# Designing a helical minibinder for a DUF3168 protein

The surface this binder covers is mostly a set of strands, bordered by loops, on a DUF3168 domain-containing protein from Caulobacteraceae. The binder has 74 residues and meets it with two helices.

Target sequence: MGVTTWTAVFTLPSIRDRPEDVAASINSLIGGELQRRLAPLLRSQGWGFASPTPEDHGWHSEAQVSDDSKALIVPLVTCPELDEATPDGGALDDRWRVVIGMDLGLMPGTKARRLMMFRRLAADLDAACRTLGAQDIDWEVGGP

Starting binder: SKEELKRKLEKLEKKIAHLEKKLKRILEDQQEAKEKGLYGKKIKEYFEKEIRITVFGIKVYEQMYRVTLEKYNQ

Folding the sequences together gives this model.
């Protein structure tokens, strides 16, 4: 339970989950299309997020990164900001939530190094969202 | 409105409680598998991923709860 979570919320018009993703979602928490759109942009910056799965809290994907020769699992969750999907598979008011996680570790040196990695991920995510047309990006927790 | 924020807080509390029960069950099942000698590489990877996903979900909802509570108290 040592994972640190950072969260961005933003307006992103025109993202709609496909009917099959809506049907697969849990708790009506869509976000599969946003996962799909973010993945290649993040991969181009070195973050290899695997195929997302629907979960209780939204659509969940993970990347594996190397930190000092150790594998580190980095979760990324997409869901609506307000926990409601529109009938057409969008988020209410086009507001979305993206949550990223990283275990920063206990040792000060590990924490400092991983915090730098986490800020880089947040910056790359922020840029990816802007490339997709996101507006009014607000980092509720953390951020670049 | 305060009424909408209160309803959201109650919904989030229920979602957190659900995931905490799920996590408890996953941990119990993991321990049972270990005690019964049924804990090979594939089963280990399954439980570790399920724990990771569930813990992360609890943190997501707890974050939403704290933000919503701050707004409710303004």
């Amino acid at each position: 339970m040592g994972v640190t979570t950072w969260t961005a919320v933003f307006t992103l018009p025109s993202i709609r989950d496909r009917p099959e993703d809506v049907a697969a979602s849990i708790n009506s928490l869509i976000g599969g299309e946003l996962q799909r759109r973010l993945a290649p942009l993040l991969r181009s910056q070195g973050w290899g997020f695997a195929s997302p799965t629907p979960e209780d809290h939204g659509w969940h994907s993970e990347a594996q990164v190397s930190d000092d020769s150790k594998a580190l699992i980095v979760p990324l969750v997409t869901c609506p900001e307000l926990d409601e999907a529109t009938p057409d598979g969008g988020a209410l008011d086009d507001r979305w939530r993206v949550v990223i996680g990283m275990d920063l570790g206990l040792m000060p040196g590990t924490k400092a190094r991983r915090l730098m990695m986490f800020r880089r991920l947040a910056a790359d995510l922020d840029a990816a969202c802007r490339t997709l047309g996101a507006q009014d990006i607000d980092w509720e927790v953390g951020g670049p | 409105s305060k009424e909408e924020l209160k309803r959201k807080l109650e919904k989030l509390e229920k979602k957190i409680a659900h995931l905490e029960k799920k996590l408890k069950r996953i941990l119990e099942d993991q321990q049972e598998a270990k005690e019964k000698g049924l804990y090979g590489k594939k089963i280990k990877e399954y439980f570790e991923k399920e724990i990771r996903i569930t813990v992360f979900g609890i943190k997501v909802y707890e974050q939403m709860y704290r933000v919503t509570l701050e707004k409710y108290n303004q």

At the start, binder helix 2 lies across the strands, with Phe56 against a largely nonpolar patch that includes target Val3, Pro75, Val77 and Val99. Helix 1 reaches target loop residues Asp56 and Asp83.

All structures and binding changes here are computed, not measured. Each variant is made from, and compared with, the best design so far, called the reference.

## 1. K49Y

Is the K49Y variant predicted to bind more poorly than the reference?

Result: No, about equally. Binder Lys49, in helix 2, only grazes target Glu62, and tyrosine merely brushes Thr53, Glu55 and Glu62. Neither side chain engages firmly, which may be why trading a charge for a ring matters so little. Lys49 stays.

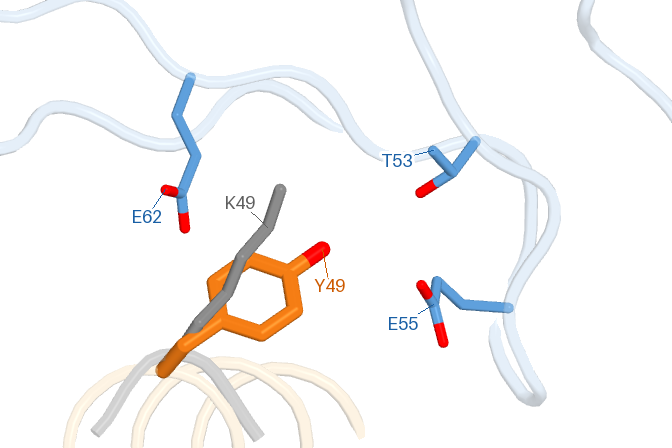
K49Y near target Thr53, Glu55 and Glu62, with the old side chain gray, the new one orange and target residues blue. Dashes in these pictures mark polar contacts in a single prediction; the description keeps to bonds found in a majority of the models.

## 2. R52Q/Y61K

Would R52Q/Y61K be expected to mature affinity?

Result: No, predicted affinity stays flat. In helix 2, Gln52 gives up arginine's salt bridge to target Glu62 and its packing on Ile73. Lys61 still rests on target His57, moves its hydrogen bond from the Asp56 backbone to that of His57, and pairs with Asp83.

Binder Lys49 takes over the bridge to Glu62, while Leu19 leaves target Asp56. Gains and losses may cancel. Neither replacement is kept.

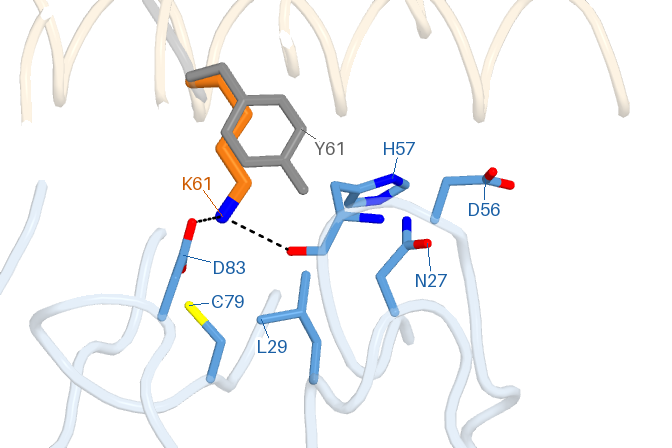
Y61K with target Asp56, His57, Asp83 and their neighbors.

## 3. H18R

Up, down or flat: predicted binding after H18R?

Result: Flat. Binder His18, in helix 1, has only a glancing contact with target Asp56. Arginine could in principle pair with that acid, but it finds no lasting partner. The reference is unchanged.

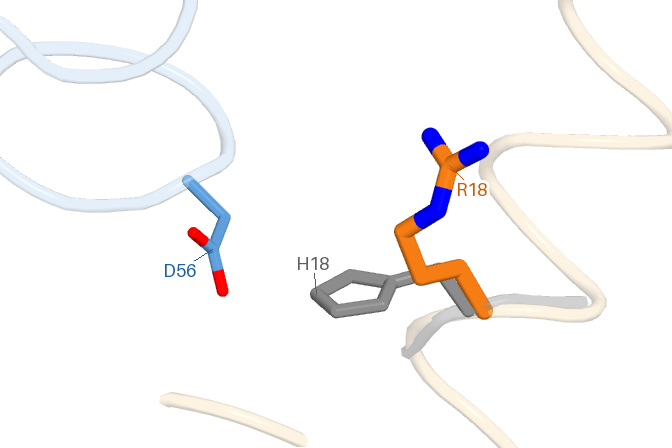
H18R beside target Asp56.

## 4. G57E

What does G57E do to modelled binding?

Result: It impairs it severely. Binder Gly57, in helix 2, lies just within reach of target His57. With glutamate, no reliable placement of the binder emerges, so there are no new contacts to read. The likely problem is a larger, charged residue in a tight spot near target Glu55 and Asp56. Glycine stays.

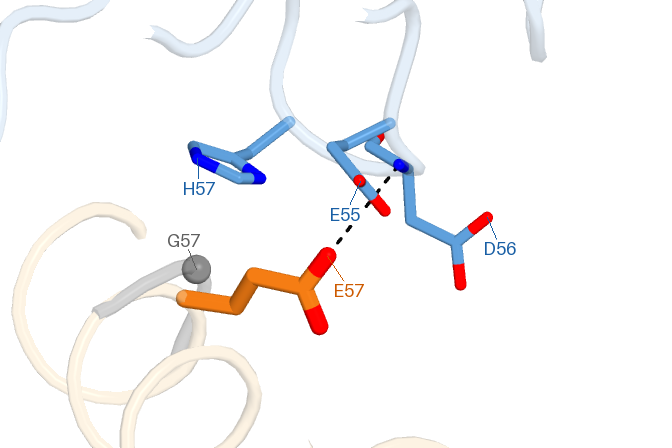
G57E with target Glu55, Asp56 and His57.

## 5. Q63H

Is the Q63H variant a poorer predicted binder than the reference?

Result: No, a better one. Binder Gln63, in helix 2, hydrogen-bonds to target Thr5 and Thr7 and rests against Thr7 and Val141. Histidine keeps the Thr7 packing and instead lies against Glu140, forming a hydrogen bond with it. A polar ring that can both pack and donate to a carboxylate plausibly suits these strands. Q63H becomes the reference.

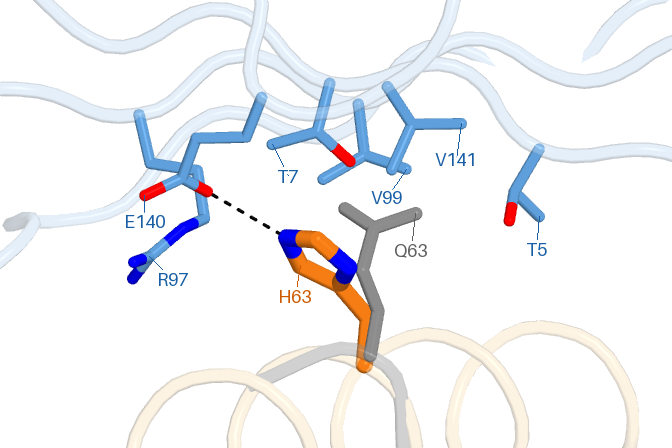
Q63H among target Thr5, Thr7, Glu140 and Val141.

## 6. I53F

Would I53F count as affinity-maturing in the model?

Result: No, computed affinity holds level. Binder Ile53, in helix 2, sits against target Glu55 and His60. Phenylalanine extends to Glu62 as well, but binder Arg52 stops packing on that residue, so one contact may simply replace another. The reference keeps Ile53.

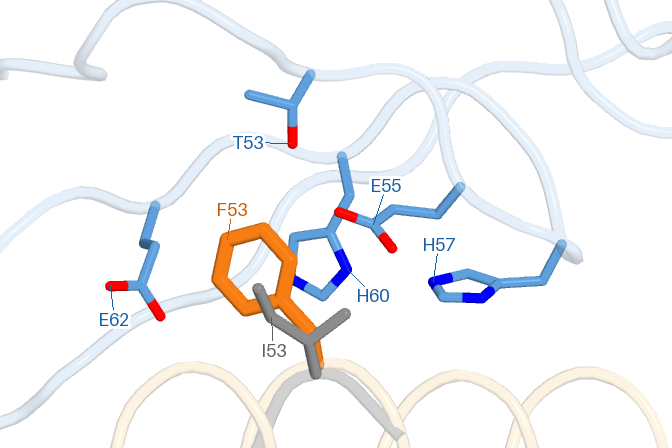
I53F with target Glu55, His60 and Glu62.

## 7. K22H/F56Y

After K22H/F56Y, is predicted binding up, down or flat?

Result: Flat. In helix 1, His22 loses lysine's salt bridge to target Asp56. In helix 2, Tyr56 retains phenylalanine's contacts with target Val3, Thr5, Pro75 and Gly101, drops His60, Val77, Val99 and Ile100, and hydrogen-bonds to the Met102 backbone. Finding a partner for the hydroxyl may offset the reduced packing. Neither replacement is carried forward.

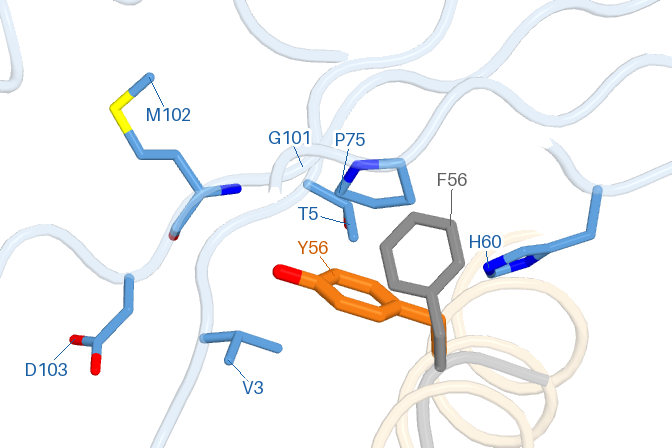
F56Y with target Val3, Thr5, Pro75, Gly101 and Met102.

## 8. R52K/F56H

How does R52K/F56H affect computed binding?

Result: It weakens it greatly. In the reference, binder Arg52 pairs with target Glu62 and Phe56 fills the nonpolar patch, whereas the variant settles into no dependable binding position. Lysine keeps the charge with less reach, and histidine is smaller and more polar than phenylalanine. Either could contribute, and both are discarded.

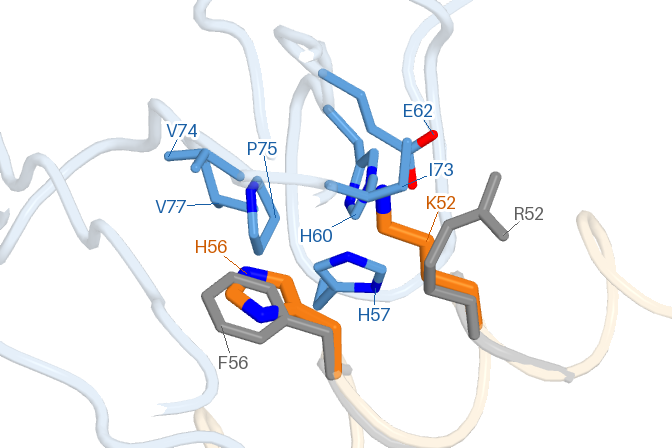
R52K/F56H laid onto the earlier design's pose, with target His60, Glu62, Ile73, Pro75 and Val77.

## 9. R52Q/R66Q

Is R52Q/R66Q expected to bind more poorly than the reference?

Result: Yes, more poorly. Binder Gln52 still touches target Ile73 but loses Glu62, and binder His63 loses its hydrogen bond to target Glu140. Position 66, later in helix 2, has no steady partner as either residue.

The missing salt bridge is a plausible cause, since no substitute appears as it does in variant 2, but the two replacements are not separated. Both arginines stay.

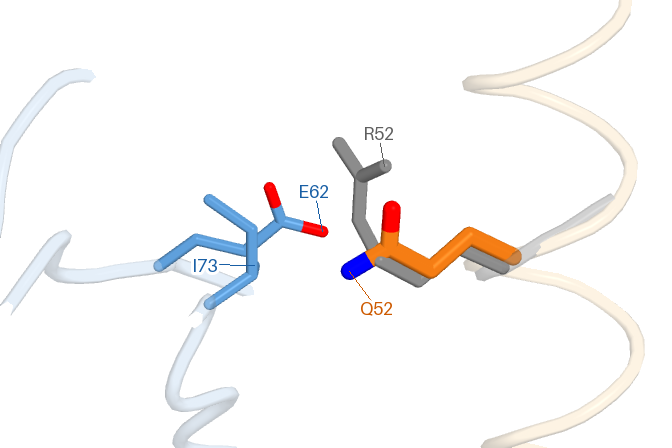
R52Q beside target Glu62 and Ile73.

## 10. F56M

Is F56M predicted to be an affinity-maturing replacement?

Result: No, modelled affinity is about the same. Binder Met56 keeps target Pro75, Val77, Val99, Ile100 and Gly101 but releases Val3, Thr5 and His60. Binder Met64 and Val67 gain contact with target Leu82, while Lys22 loses its salt bridge and Arg52 and Lys59 lose some packing. A flexible hydrophobic chain apparently serves this patch as well as a ring. Phe56 remains.

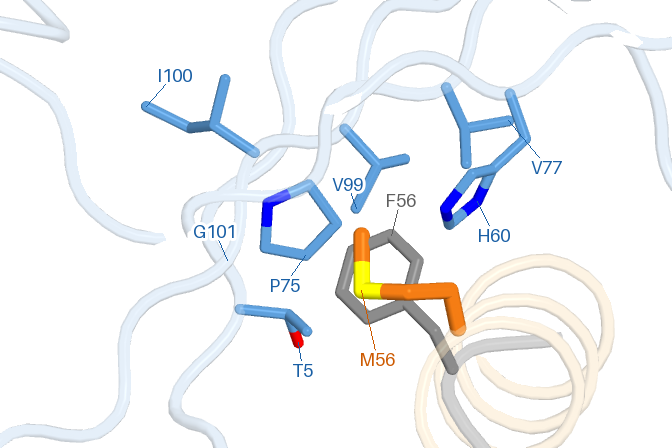
F56M against target Pro75, Val77, Val99, Ile100 and Gly101.

## 11. I53T/F56Q

Up, down or flat: modelled binding after I53T/F56Q?

Result: Far down. Binder Thr53 preserves isoleucine's contacts with target Glu55 and His60, but Gln56 reaches only His60 and Pro75. Binder Arg52 also stops packing on target Glu62. A polar amide leaving much of the nonpolar patch uncovered is the likelier cause, though threonine may share the cost. Neither is kept.

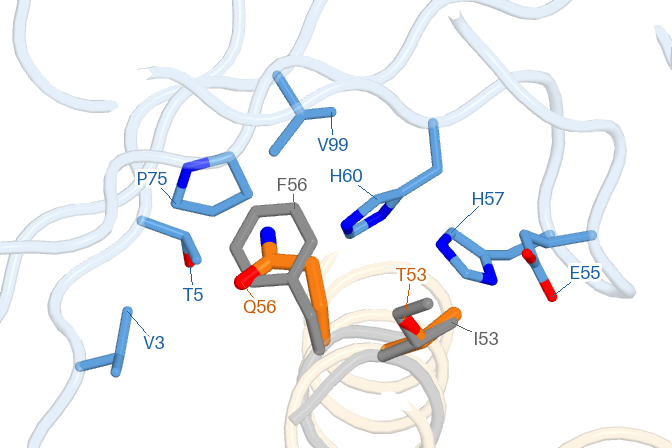
I53T/F56Q with target Glu55, His60, Pro75 and Val99.

## 12. R66L

What does R66L do to predicted binding?

Result: It leaves it essentially unchanged. Neither arginine nor leucine at binder position 66 holds on to the target. This suggests that the charge here is dispensable, and points further toward position 52 in variant 9. Arg66 stays.

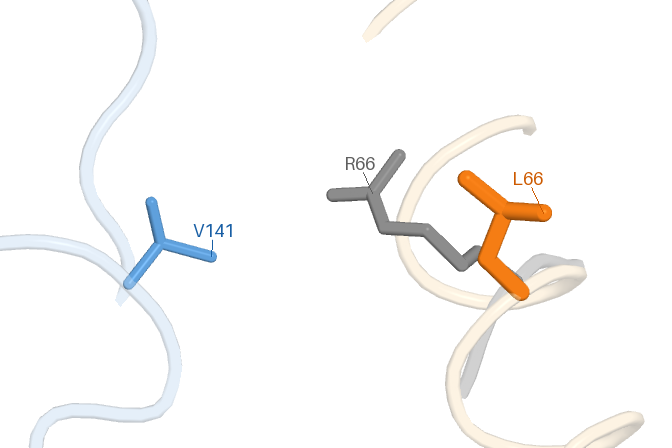
R66L with target Val141.

## 13. K59L

Is the K59L variant a poorer binder in the model?

Result: No, an equivalent one. Binder Lys59, in helix 2, lies against target Val3 and Thr5, and leucine does the same. Lysine's hydrocarbon stem probably already supplies the packing that leucine offers. The reference is unchanged.

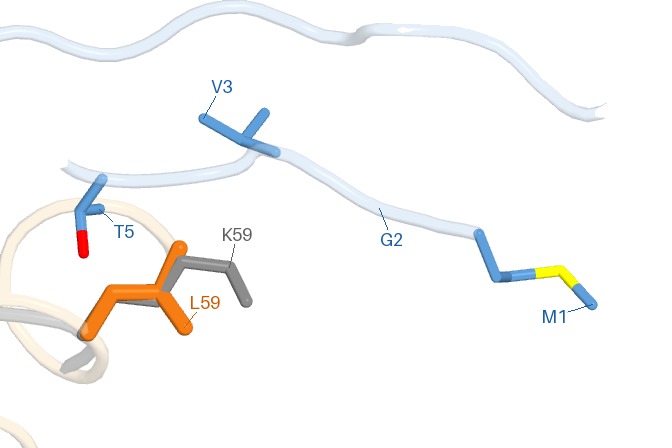
K59L beside target Val3 and Thr5.

## 14. I53F/H63Q

Would I53F/H63Q be expected to mature affinity?

Result: Yes, predicted affinity improves. Binder Phe53 adds target Glu62 to its Glu55 and His60 contacts, while Arg52 again stops packing on Glu62. The restored Gln63 trades target Glu140 for hydrogen bonds to Thr5, its backbone and Thr7, and rests on Thr5 and Val141. Binder His18 and Lys59 gain hydrogen bonds to target Asp56 and the Met1 backbone, respectively.

I53F is neutral alongside His63, and His63 beats glutamine alongside Ile53, so the two positions appear to depend on each other. This variant becomes the reference.

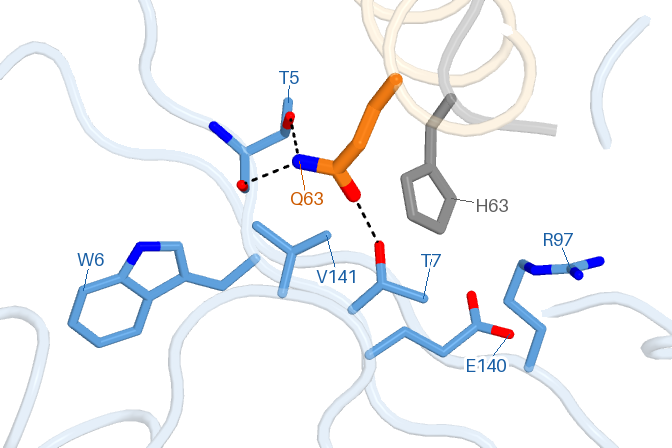
H63Q among target Thr5, Thr7, Glu140 and Val141.

## 15. K15R

Does K15R send computed binding up, down or neither?

Result: Neither. In this reference, binder Lys15 in helix 1 only skims target Asp83. Arginine forms a salt bridge with it and also lies against Asn27. The added contacts bring no clear gain, perhaps because water competes for such peripheral pairings. Lys15 stays.

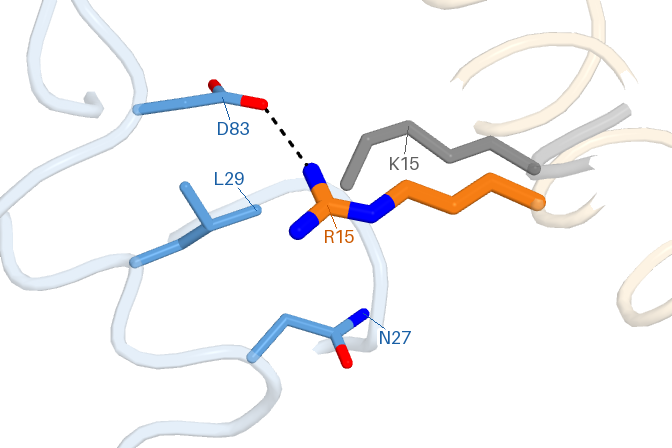
K15R with target Asn27, Leu29 and Asp83.

## 16. R52N

What does R52N do to modelled binding?

Result: It impairs it sharply. Binder Asn52 loses target Glu62 and Ile73 and touches Val3 instead. The binder shifts: Phe53 and Val60 meet target His57, while His18 and Leu19 leave target Asp56. Arginine's length and charge probably help hold the binder in register, which a short, neutral side chain fails to do here. Arg52 stays.

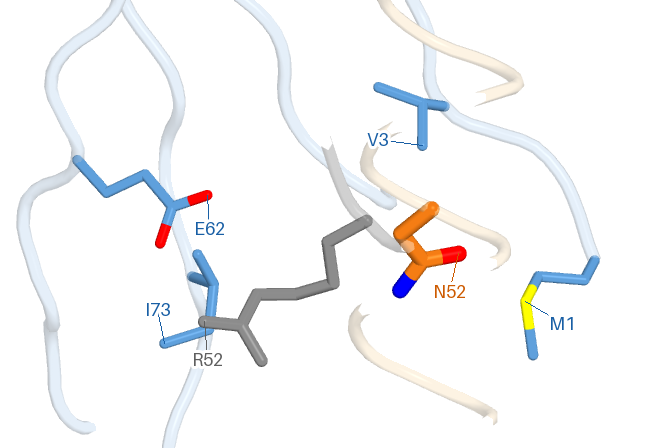
R52N with target Met1, Val3, Glu62 and Ile73.

## 17. Q63F/M64E

Is Q63F/M64E predicted to bind more poorly than the reference?

Result: Yes, it is a poorer binder in the model. Binder Phe63 keeps target Val141 but cannot make glutamine's hydrogen bonds to Thr5 and Thr7. Next door, Glu64 replaces methionine's packing on target Arg97 with a salt bridge, yet also sits near the like-charged Asp83. Lost hydrogen bonds, repulsion or both may outweigh the new bridge. Neither replacement is kept.

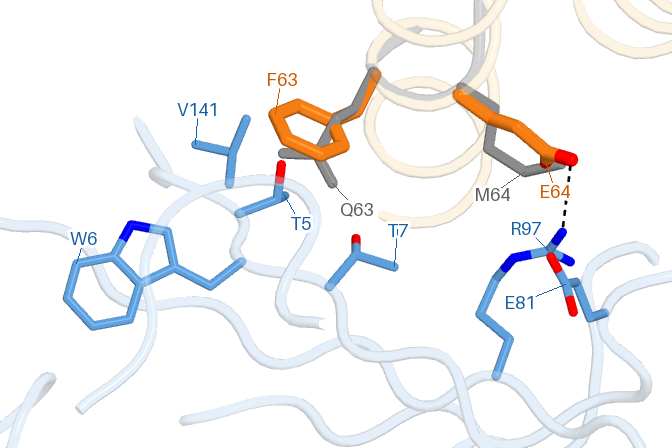
Q63F/M64E with target Thr5, Thr7, Arg97 and Val141.

## The resulting design

Variant 14 is the best overall, with a confidently modelled interface and better predicted binding than the start. Because position 63 returns to glutamine, it differs from the start only by I53F.

Final binder: SKEELKRKLEKLEKKIAHLEKKLKRILEDQQEAKEKGLYGKKIKEYFEKEIRFTVFGIKVYEQMYRVTLEKYNQ

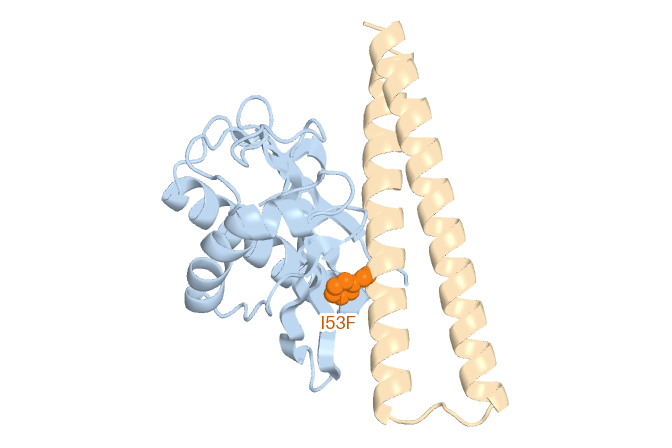
The whole final complex, with the target pale blue, the binder pale orange and the side chain that differs from the start as orange spheres.

## What this target wants

The predictions favor an interface carried by binder helix 2. Position 56 suits a large hydrophobic side chain over target Pro75, Val77 and Val99: phenylalanine or methionine, with tyrosine tolerated in a paired replacement. Position 52 favors arginine, reaching target Glu62 and Ile73. Position 63 favors a hydrogen-bonding residue, and the best combination is Gln63 against target Thr5 and Thr7 with Phe53 over Glu55, His60 and Glu62. The replacements tried at binder positions 15, 18, 49, 59 and 66 make little predicted difference.

The predictions argue against glutamate in place of binder Gly57 and against asparagine at 52. On the weaker evidence of paired replacements, they also disfavor histidine or glutamine at 56, glutamine at 52 without a substitute salt bridge, and Phe63 together with Glu64.